Substitutions in a minibinder modeled against D-aminoacyl-tRNA deacylase

The target was D-aminoacyl-tRNA deacylase from core chlorophytes.

Target sequence: MRAVVQRVKKASVKVDGEVVSSIGPGLLCLVGLRDTDTEKDSEYIVRKIVGLRLWASEDGSKAWNQSVVQRDYGILCVSQFTLFSRLKGAGKPDYSKAMPPQQAREAYAAFMQRLAQACRPERVFDGVFGAMMDVSLVNDGPVTILLDSQDPNNQSLGNGGQPASQSSPSSQDA

Starting binder sequence: NLEEIVKKIGKEVKKELKKAGIYVKKNGEVVYKDRKEFDKVAEFVIERAKEIGIEINEYEAVQVIKEVLREMRKELEEAQ

This is the structural model for those sequences.
Amino acid sequence: MRAVVQRVKKASVKVDGEVVSSIGPGLLCLVGLRDTDTEKDSEYIVRKIVGLRLWASEDGSKAWNQSVVQRDYGILCVSQFTLFSRLKGAGKPDYSKAMPPQQAREAYAAFMQRLAQACRPERVFDGVFGAMMDVSLVNDGPVTILLDSQDPNNQSLGNGGQPASQSSPSSQDA
Amino acid sequence: NLEEIVKKIGKEVKKELKKAGIYVKKNGEVVYKDRKEFDKVAEFVIERAKEIGIEINEYEAVQVIKEVLREMRKELEEAQ
């Protein structure tokens, strides 16, 4: 399971010219389901979304200190199967590793319910699964984080399984 | 199931939300003075749904509240 997590000042989803979901400060999450994803992959992505410290402390003295839940901010998620594109010659994406649409609908609904249960459900918002959506956002920073349940803690970036000397004030590495 | 609940009890839910001072901003942010007041409205929705023969959990009750808040916001915008 993959997510593109963006810190936003605001975000919204339109379908057929109508706003169906909107948040102020918080996270916009583009979530892709792989053909082999299970509940374990979903748990990982939920835990990272609610636990990432992407805001300063309330007095501003500590960077990367508070999560979306600690700030009581919104989380807007949209399904994005194109996160599992395979690129072969000619530049045409192959999405055969994305979860099939009927199965993905049910798995995504279960993911959304798990996310809402891991925080305040009134702060969690959805797009329309399978619809053409206009997604609007103002990225705050910018800040964009890639998550992959098959690469826990983004360990593939590390030298021997730990991040090389990063300036982050906190560690969430296992 | 959501549409049926909103159709049958949506007016009652709207009254409880107004009484508690709960509203939604244009940006979708749910605003309340006290988290306990929001939780009381969620419990009200669960109990009223049960009285019309529909068992729902807290997550589903919050989806009902969000839909009612969205309708309330639309009414305010149209009254301008």

All structures and binding effects described here were predicted by computation, and none is an experimental result.

The first variant was N27Q+D39P+N57F+R70K. In the starting binder, which served as the baseline, Asn27 made backbone hydrogen bonds with target Ser22 and Ile23, and Asp39 formed a salt bridge with target Arg120. Asn57 grazed target Gln113, and Arg70 grazed target Val19 and Val20. Basically, the combination pushed predicted binding sharply downward. The variant could not be placed reliably on the target. Proline in the second helix may have distorted the backbone as well as removing the salt bridge, although no substitution was isolated.

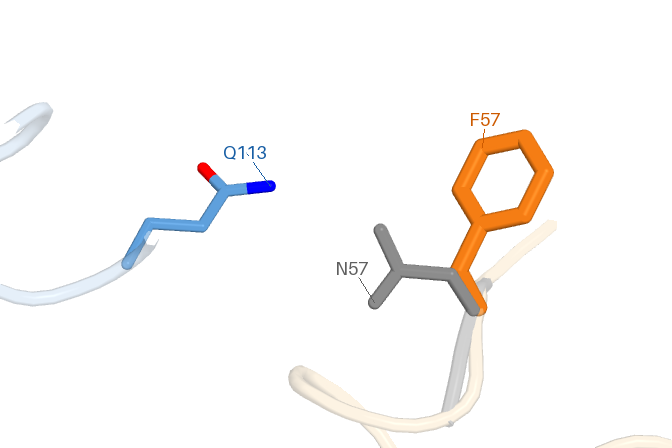
N57F near target Gln113, overlaid on the baseline pose, with the old side chain gray, the new one orange and target residues blue. Each close-up shows one of several predicted models, with close polar atoms joined by dashes; the description keeps to bonds found in a majority of the models.

N27K+G28L+R35D+E47K altered binder Asn27 and the adjacent strand residue Gly28, which lightly touched target Ser22 and Phe125. Helical Arg35 lay against the like-charged target Arg120, and Glu47 had no persistent partner. Modeling suggested that, upon these substitutions, the binder lost much of its affinity. No dependable complex emerged. Aspartate might have complemented Arg120, but any benefit could have been outweighed by repulsion from target Glu122 or crowding by the new leucine.

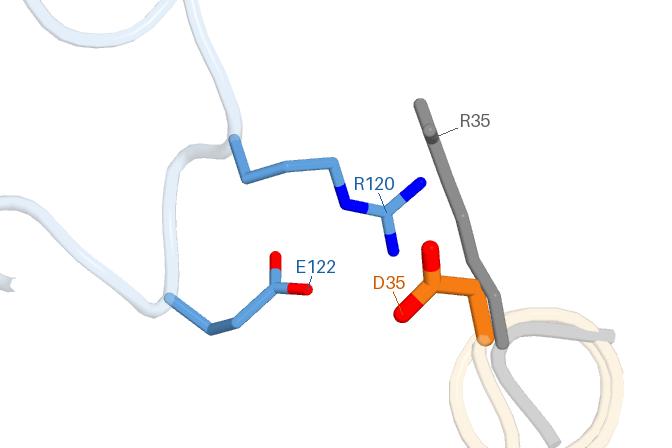
R35D with target Arg120 and Glu122, overlaid on the baseline pose.

In K26A+K66E, binder Lys26 was a loop residue that only brushed target Ser22. Lys66, in the third helix, hydrogen-bonded to the backbone of target Pro121 and Val124 and rested against Glu122 and Phe125. The computed result was far weaker binding, with no trustworthy binding geometry. Glutamate cannot donate hydrogen bonds to backbone carbonyls and would bring negative charge near Glu122, making K66E a plausible but unproven cause.

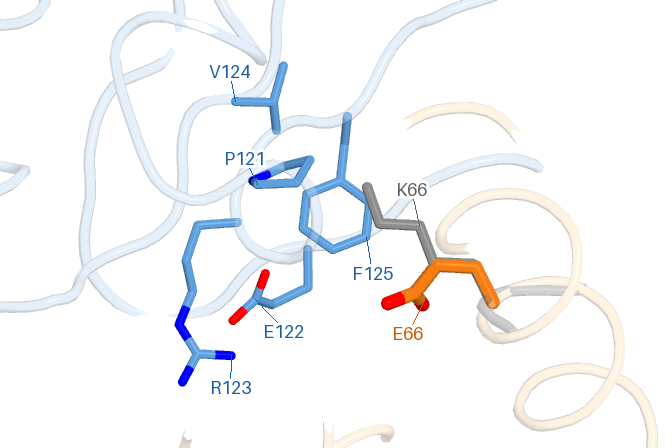
K66E with target Pro121 through Phe125, overlaid on the baseline pose.

K26R+F38Y+N57R+Y59K changed the peripheral binder residues Lys26 and Asn57 along with two helical aromatics: Phe38, which lay against target Glu122, and Tyr59, which covered target Gln113 and Ala116. In essence, the set drove predicted binding steeply downward. The position of the binder became uncertain. One possibility was that a charged lysine poorly replaced an aromatic ring on the target helix.

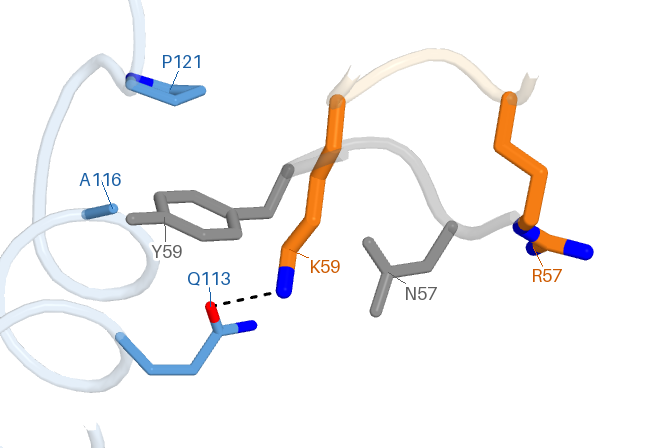
Y59K and N57R with target Gln113, Ala116 and Pro121.

K26R+V30S+D39E+Q63A again changed binder Lys26 and Asp39. It also replaced strand residue Val30, whose backbone hydrogen-bonded to target Arg123, and Gln63, which skimmed target Pro121. Modeling suggested that the binder lost a great deal of affinity, and the complex was left unresolved. Serine favors strands less than valine, and the longer glutamate might have misaligned the salt bridge to target Arg120.

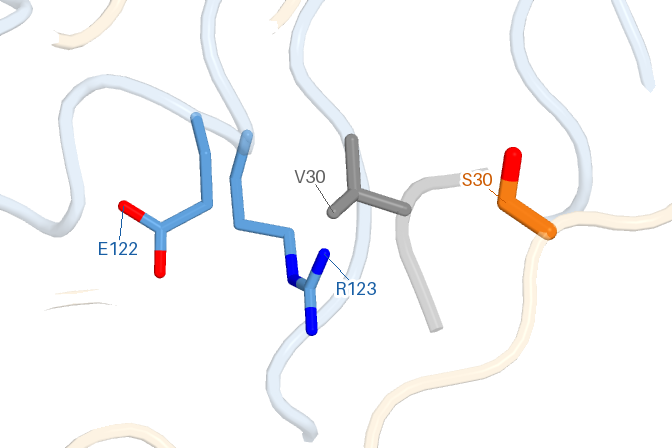
V30S with target Glu122 and Arg123, overlaid on the baseline pose.

V24M+N27E+Y32I+Y59F involved binder Val24, a strand residue with no lasting target contact, together with Asn27 and Tyr59. The loop residue Tyr32 hydrogen-bonded to target Glu122 and leaned on both it and Arg123. Much weaker binding was computed, and no arrangement was credible enough to inspect. Isoleucine could not have preserved the tyrosine hydrogen bond, but the effect could not be assigned to one position.

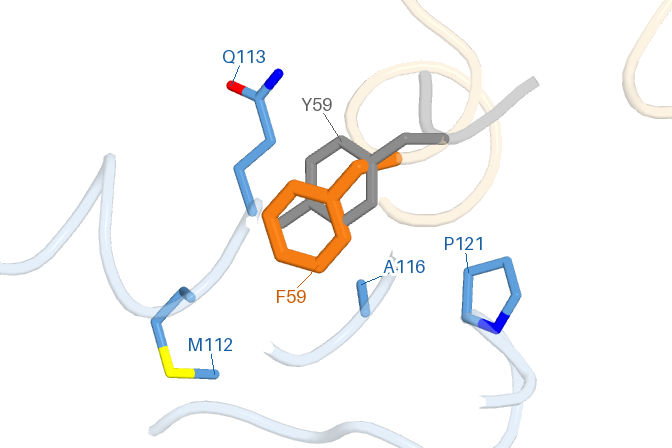
Y59F with target Met112, Gln113, Ala116 and Pro121.

K26P+N57G+K66N+R70G replaced the lightly engaged binder residues Lys26, Asn57 and Arg70, as well as Lys66, which reached the target backbone. Overall, these substitutions sent predicted binding far downward. The binder had no well-defined placement. Asparagine was probably too short to reproduce the lysine contacts, and glycine may have loosened the third helix.

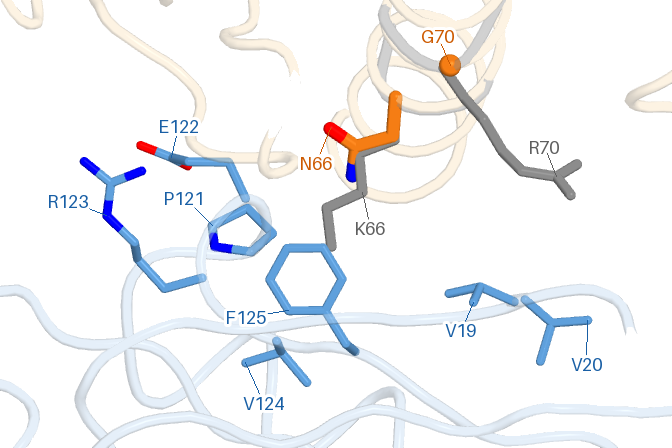
K66N and R70G with target Val19, Val20 and Pro121 through Phe125, overlaid on the baseline pose.

L17M+N27K+R35S+L76A changed two helical binder leucines that had no steady contact with the target, plus Asn27 beside target Ile23 and Arg35 beside target Arg120. Modeling suggested a large loss of affinity, again without a reliable complex. Removing the like-charge pairing was thus insufficient in this combination. Disturbance of the Asn27 loop or of the binder's own packing may have contributed.

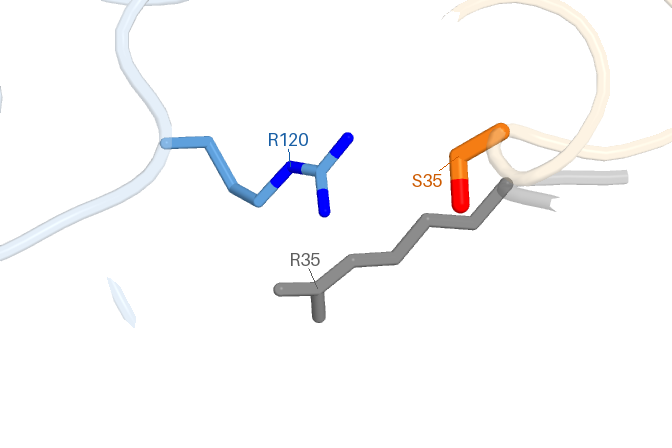
R35S with target Arg120, overlaid on the baseline pose.

Y32F+Y59Q replaced the binder tyrosines facing target Glu122 and Arg123 and target Gln113 and Ala116, respectively. The computation gave far weaker binding and left the binding mode in doubt. Phenylalanine lacked the hydroxyl that likely bonded to Glu122, while glutamine offered the target helix less nonpolar surface. Either change could have been responsible.

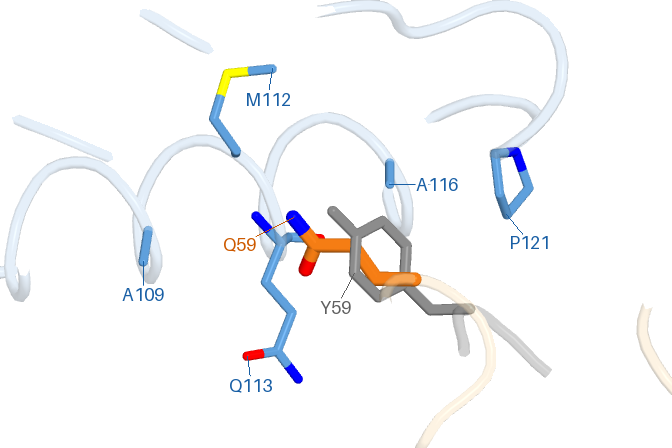
Y59Q with target Ala109, Met112, Gln113, Ala116 and Pro121.

K26L changed only the binder loop lysine that brushed target Ser22. Basically, it pushed predicted binding downward, and the starting design remained the baseline. Leu26 made no lasting target contact, and the neighboring Asn27 no longer rested against target Ile23. A hydrophobic residue may have shifted this loop, although the contacts alone offered little explanation.

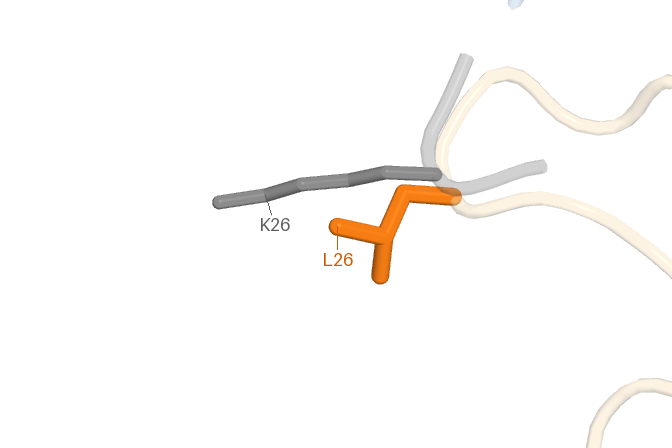
K26L, with no target residue near enough to be drawn.

L17A+E29R+Y59F+E77L altered binder Tyr59, over target Gln113 and Ala116, and three residues without steady target contacts: Leu17 and Leu77's precursor Glu77 in helices, and Glu29 in the second strand. Modeling suggested that the binder gained affinity, and this variant became the baseline. Arg29 formed a salt bridge and a hydrogen bond to the backbone with target Asp72, despite lying near target Arg123. Phe59 contacted target Met112, Ala116 and Val124, and Val30 now touched target Glu122. Ala17 and Leu77 stayed out of the interface. Charge complementarity and hydrophobic packing were both plausible contributors, but neither was isolated, and Y59F had also appeared in a variant that fared much worse. The packing between Asn27 and target Ile23 was lost here too, so it was apparently dispensable.

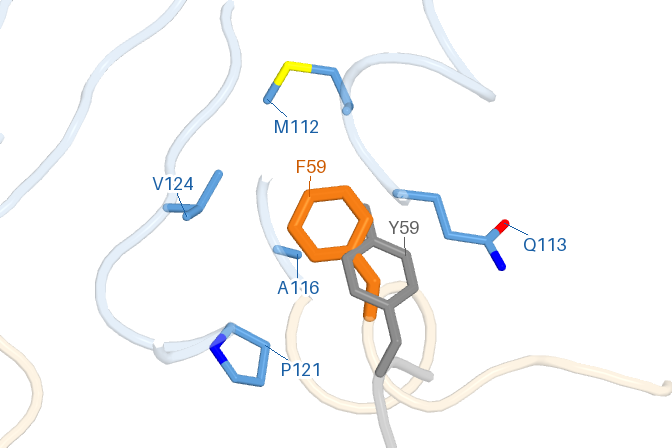
Y59F with target Met112, Gln113, Ala116, Pro121 and Val124.

F38K+F59W+Q63F+K66S targeted the binder's helical contacts. Phe38 adjoined target Glu122, Phe59 occupied the Met112, Ala116 and Val124 patch, and Gln63 skimmed Pro121 and Val124. Lys66 lay along target Glu122 and Phe125 and bonded to the Val124 backbone. Binding was computed to be much weaker than the baseline's, with no dependable placement. Two enlarged side chains may have overfilled the patch, while serine lacked the reach of lysine.

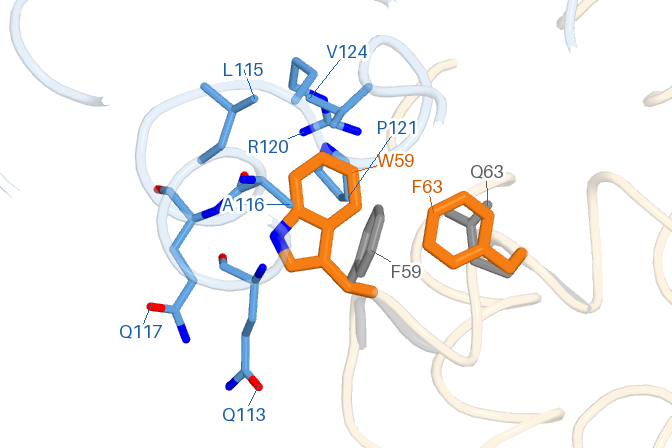
F59W and Q63F with target residues including Gln113, Ala116, Pro121 and Val124, overlaid on the baseline pose.

V24I added a methylene group to a residue in the binder's first strand that had no persistent target contact. Put simply, it moved predicted binding upward, and it was carried forward. Ile24 also stayed clear of the target, so the contacts did not explain the gain. Better internal packing around the strand was one possibility.

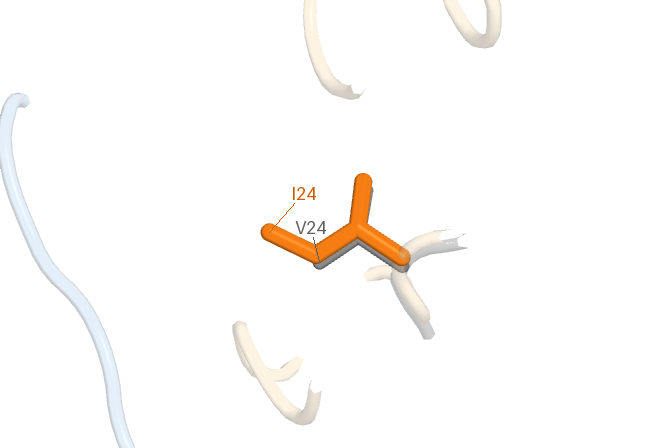
V24I, with no target residue close enough to be shown.

R35K+N57T replaced binder Arg35, still against target Arg120, and Asn57, which in this baseline touched and hydrogen-bonded to target Gln113. Modeling suggested that the binder gained affinity, and both substitutions entered the baseline. Lys35 lay against target Glu122 and formed a salt bridge with it, while Thr57 kept the Gln113 interactions. Binder Tyr32 gained a hydrogen bond to target Arg120, and Phe59 gained contact with Gln113. Exchanging a like-charge neighbor for an opposite charge probably helped, though the two substitutions were not separated.

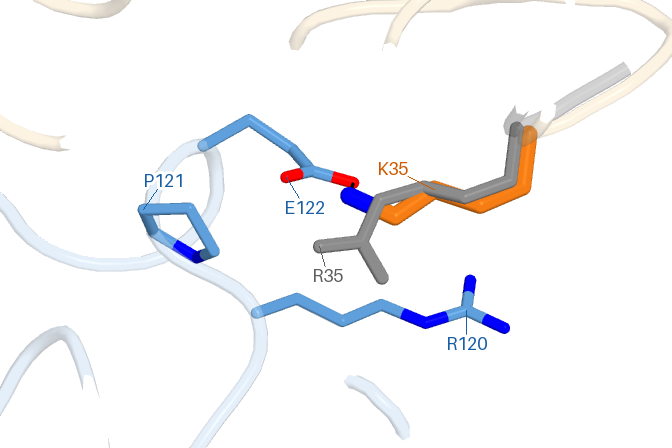
R35K with target Arg120, Pro121 and Glu122.

R29F replaced the binder arginine that bonded to the side chain and backbone of target Asp72 and lay against target Arg123. Far weaker binding was computed, and arginine was retained. Phe29 kept only the Arg123 contact, and binder Asn27 lost its backbone hydrogen bond to target Ser22. This single substitution suggested that the polar link to Asp72 was worth more than relief from the nearby positive charge.

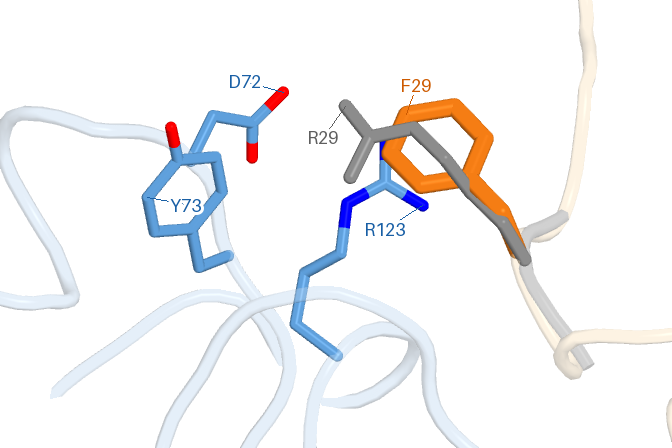
R29F with target Asp72, Tyr73 and Arg123.

F59L replaced the binder ring that contacted target Met112, Gln113, Ala116 and Val124. Basically, it left predicted binding about where it was, and the baseline kept phenylalanine. Leu59 preserved these contacts except that with Val124. Elsewhere, binder Lys35 came against target Arg120, and Arg29 no longer rested on target Arg123. The patch appeared to accept an aliphatic side chain about as well as an aromatic one.

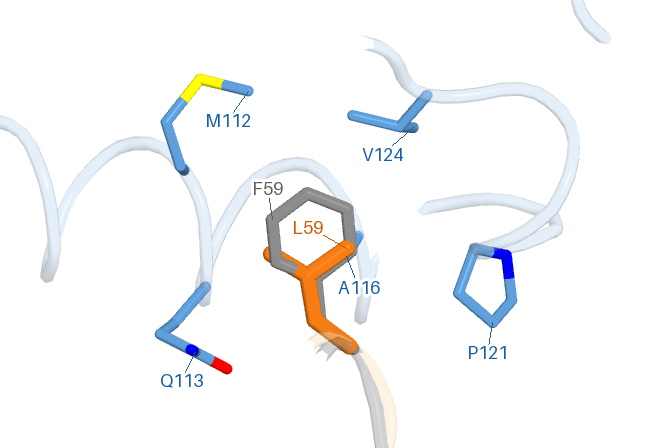
F59L with target Met112, Gln113, Ala116, Pro121 and Val124.

The best design carried L17A+V24I+E29R+R35K+N57T+Y59F+E77L. It had a confidently modeled interface and was predicted to bind far better than the starting design.

Final binder sequence: NLEEIVKKIGKEVKKEAKKAGIYIKKNGRVVYKDKKEFDKVAEFVIERAKEIGIEITEFEAVQVIKEVLREMRKELLEAQ

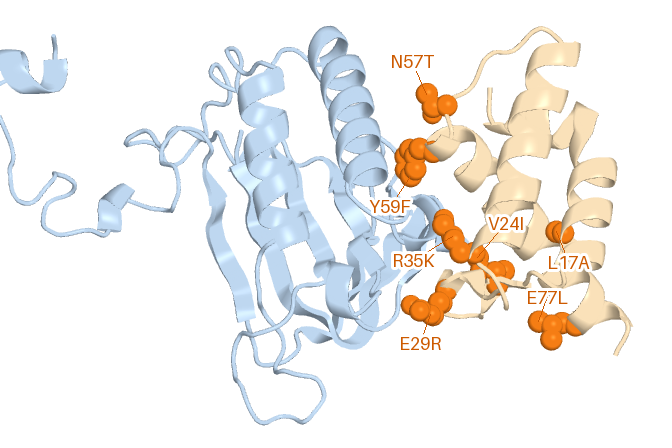
The final complex, with the target pale blue, the binder pale orange and side chains differing from the start shown as orange spheres.

Taken together, the predictions favored a binder that surrounded target Glu122 with Val30, Tyr32, Lys35, Phe38, Val62 and Lys66. This called for nonpolar packing, a hydrogen-bonding tyrosine at position 32, and lysines at 35 for the salt bridge and at 66 to reach the target Val124 backbone. Binder Asn27 and Val30 held the target through backbone hydrogen bonds. The clearest side-chain preference was for arginine at binder position 29, facing target Asp72. Position 59 suited phenylalanine or leucine against target Met112 and Ala116, with a small polar residue at 57 bonding to Gln113. Away from the target, isoleucine was favored over valine at binder position 24.

The predictions disfavored phenylalanine at binder position 29 and leucine at 26. Replacing Asn27, Tyr32, Phe38, Asp39 or Lys66, or putting lysine, glutamine or tryptophan at 59, also accompanied large predicted losses, but only in combined variants, so those cautions were less certain.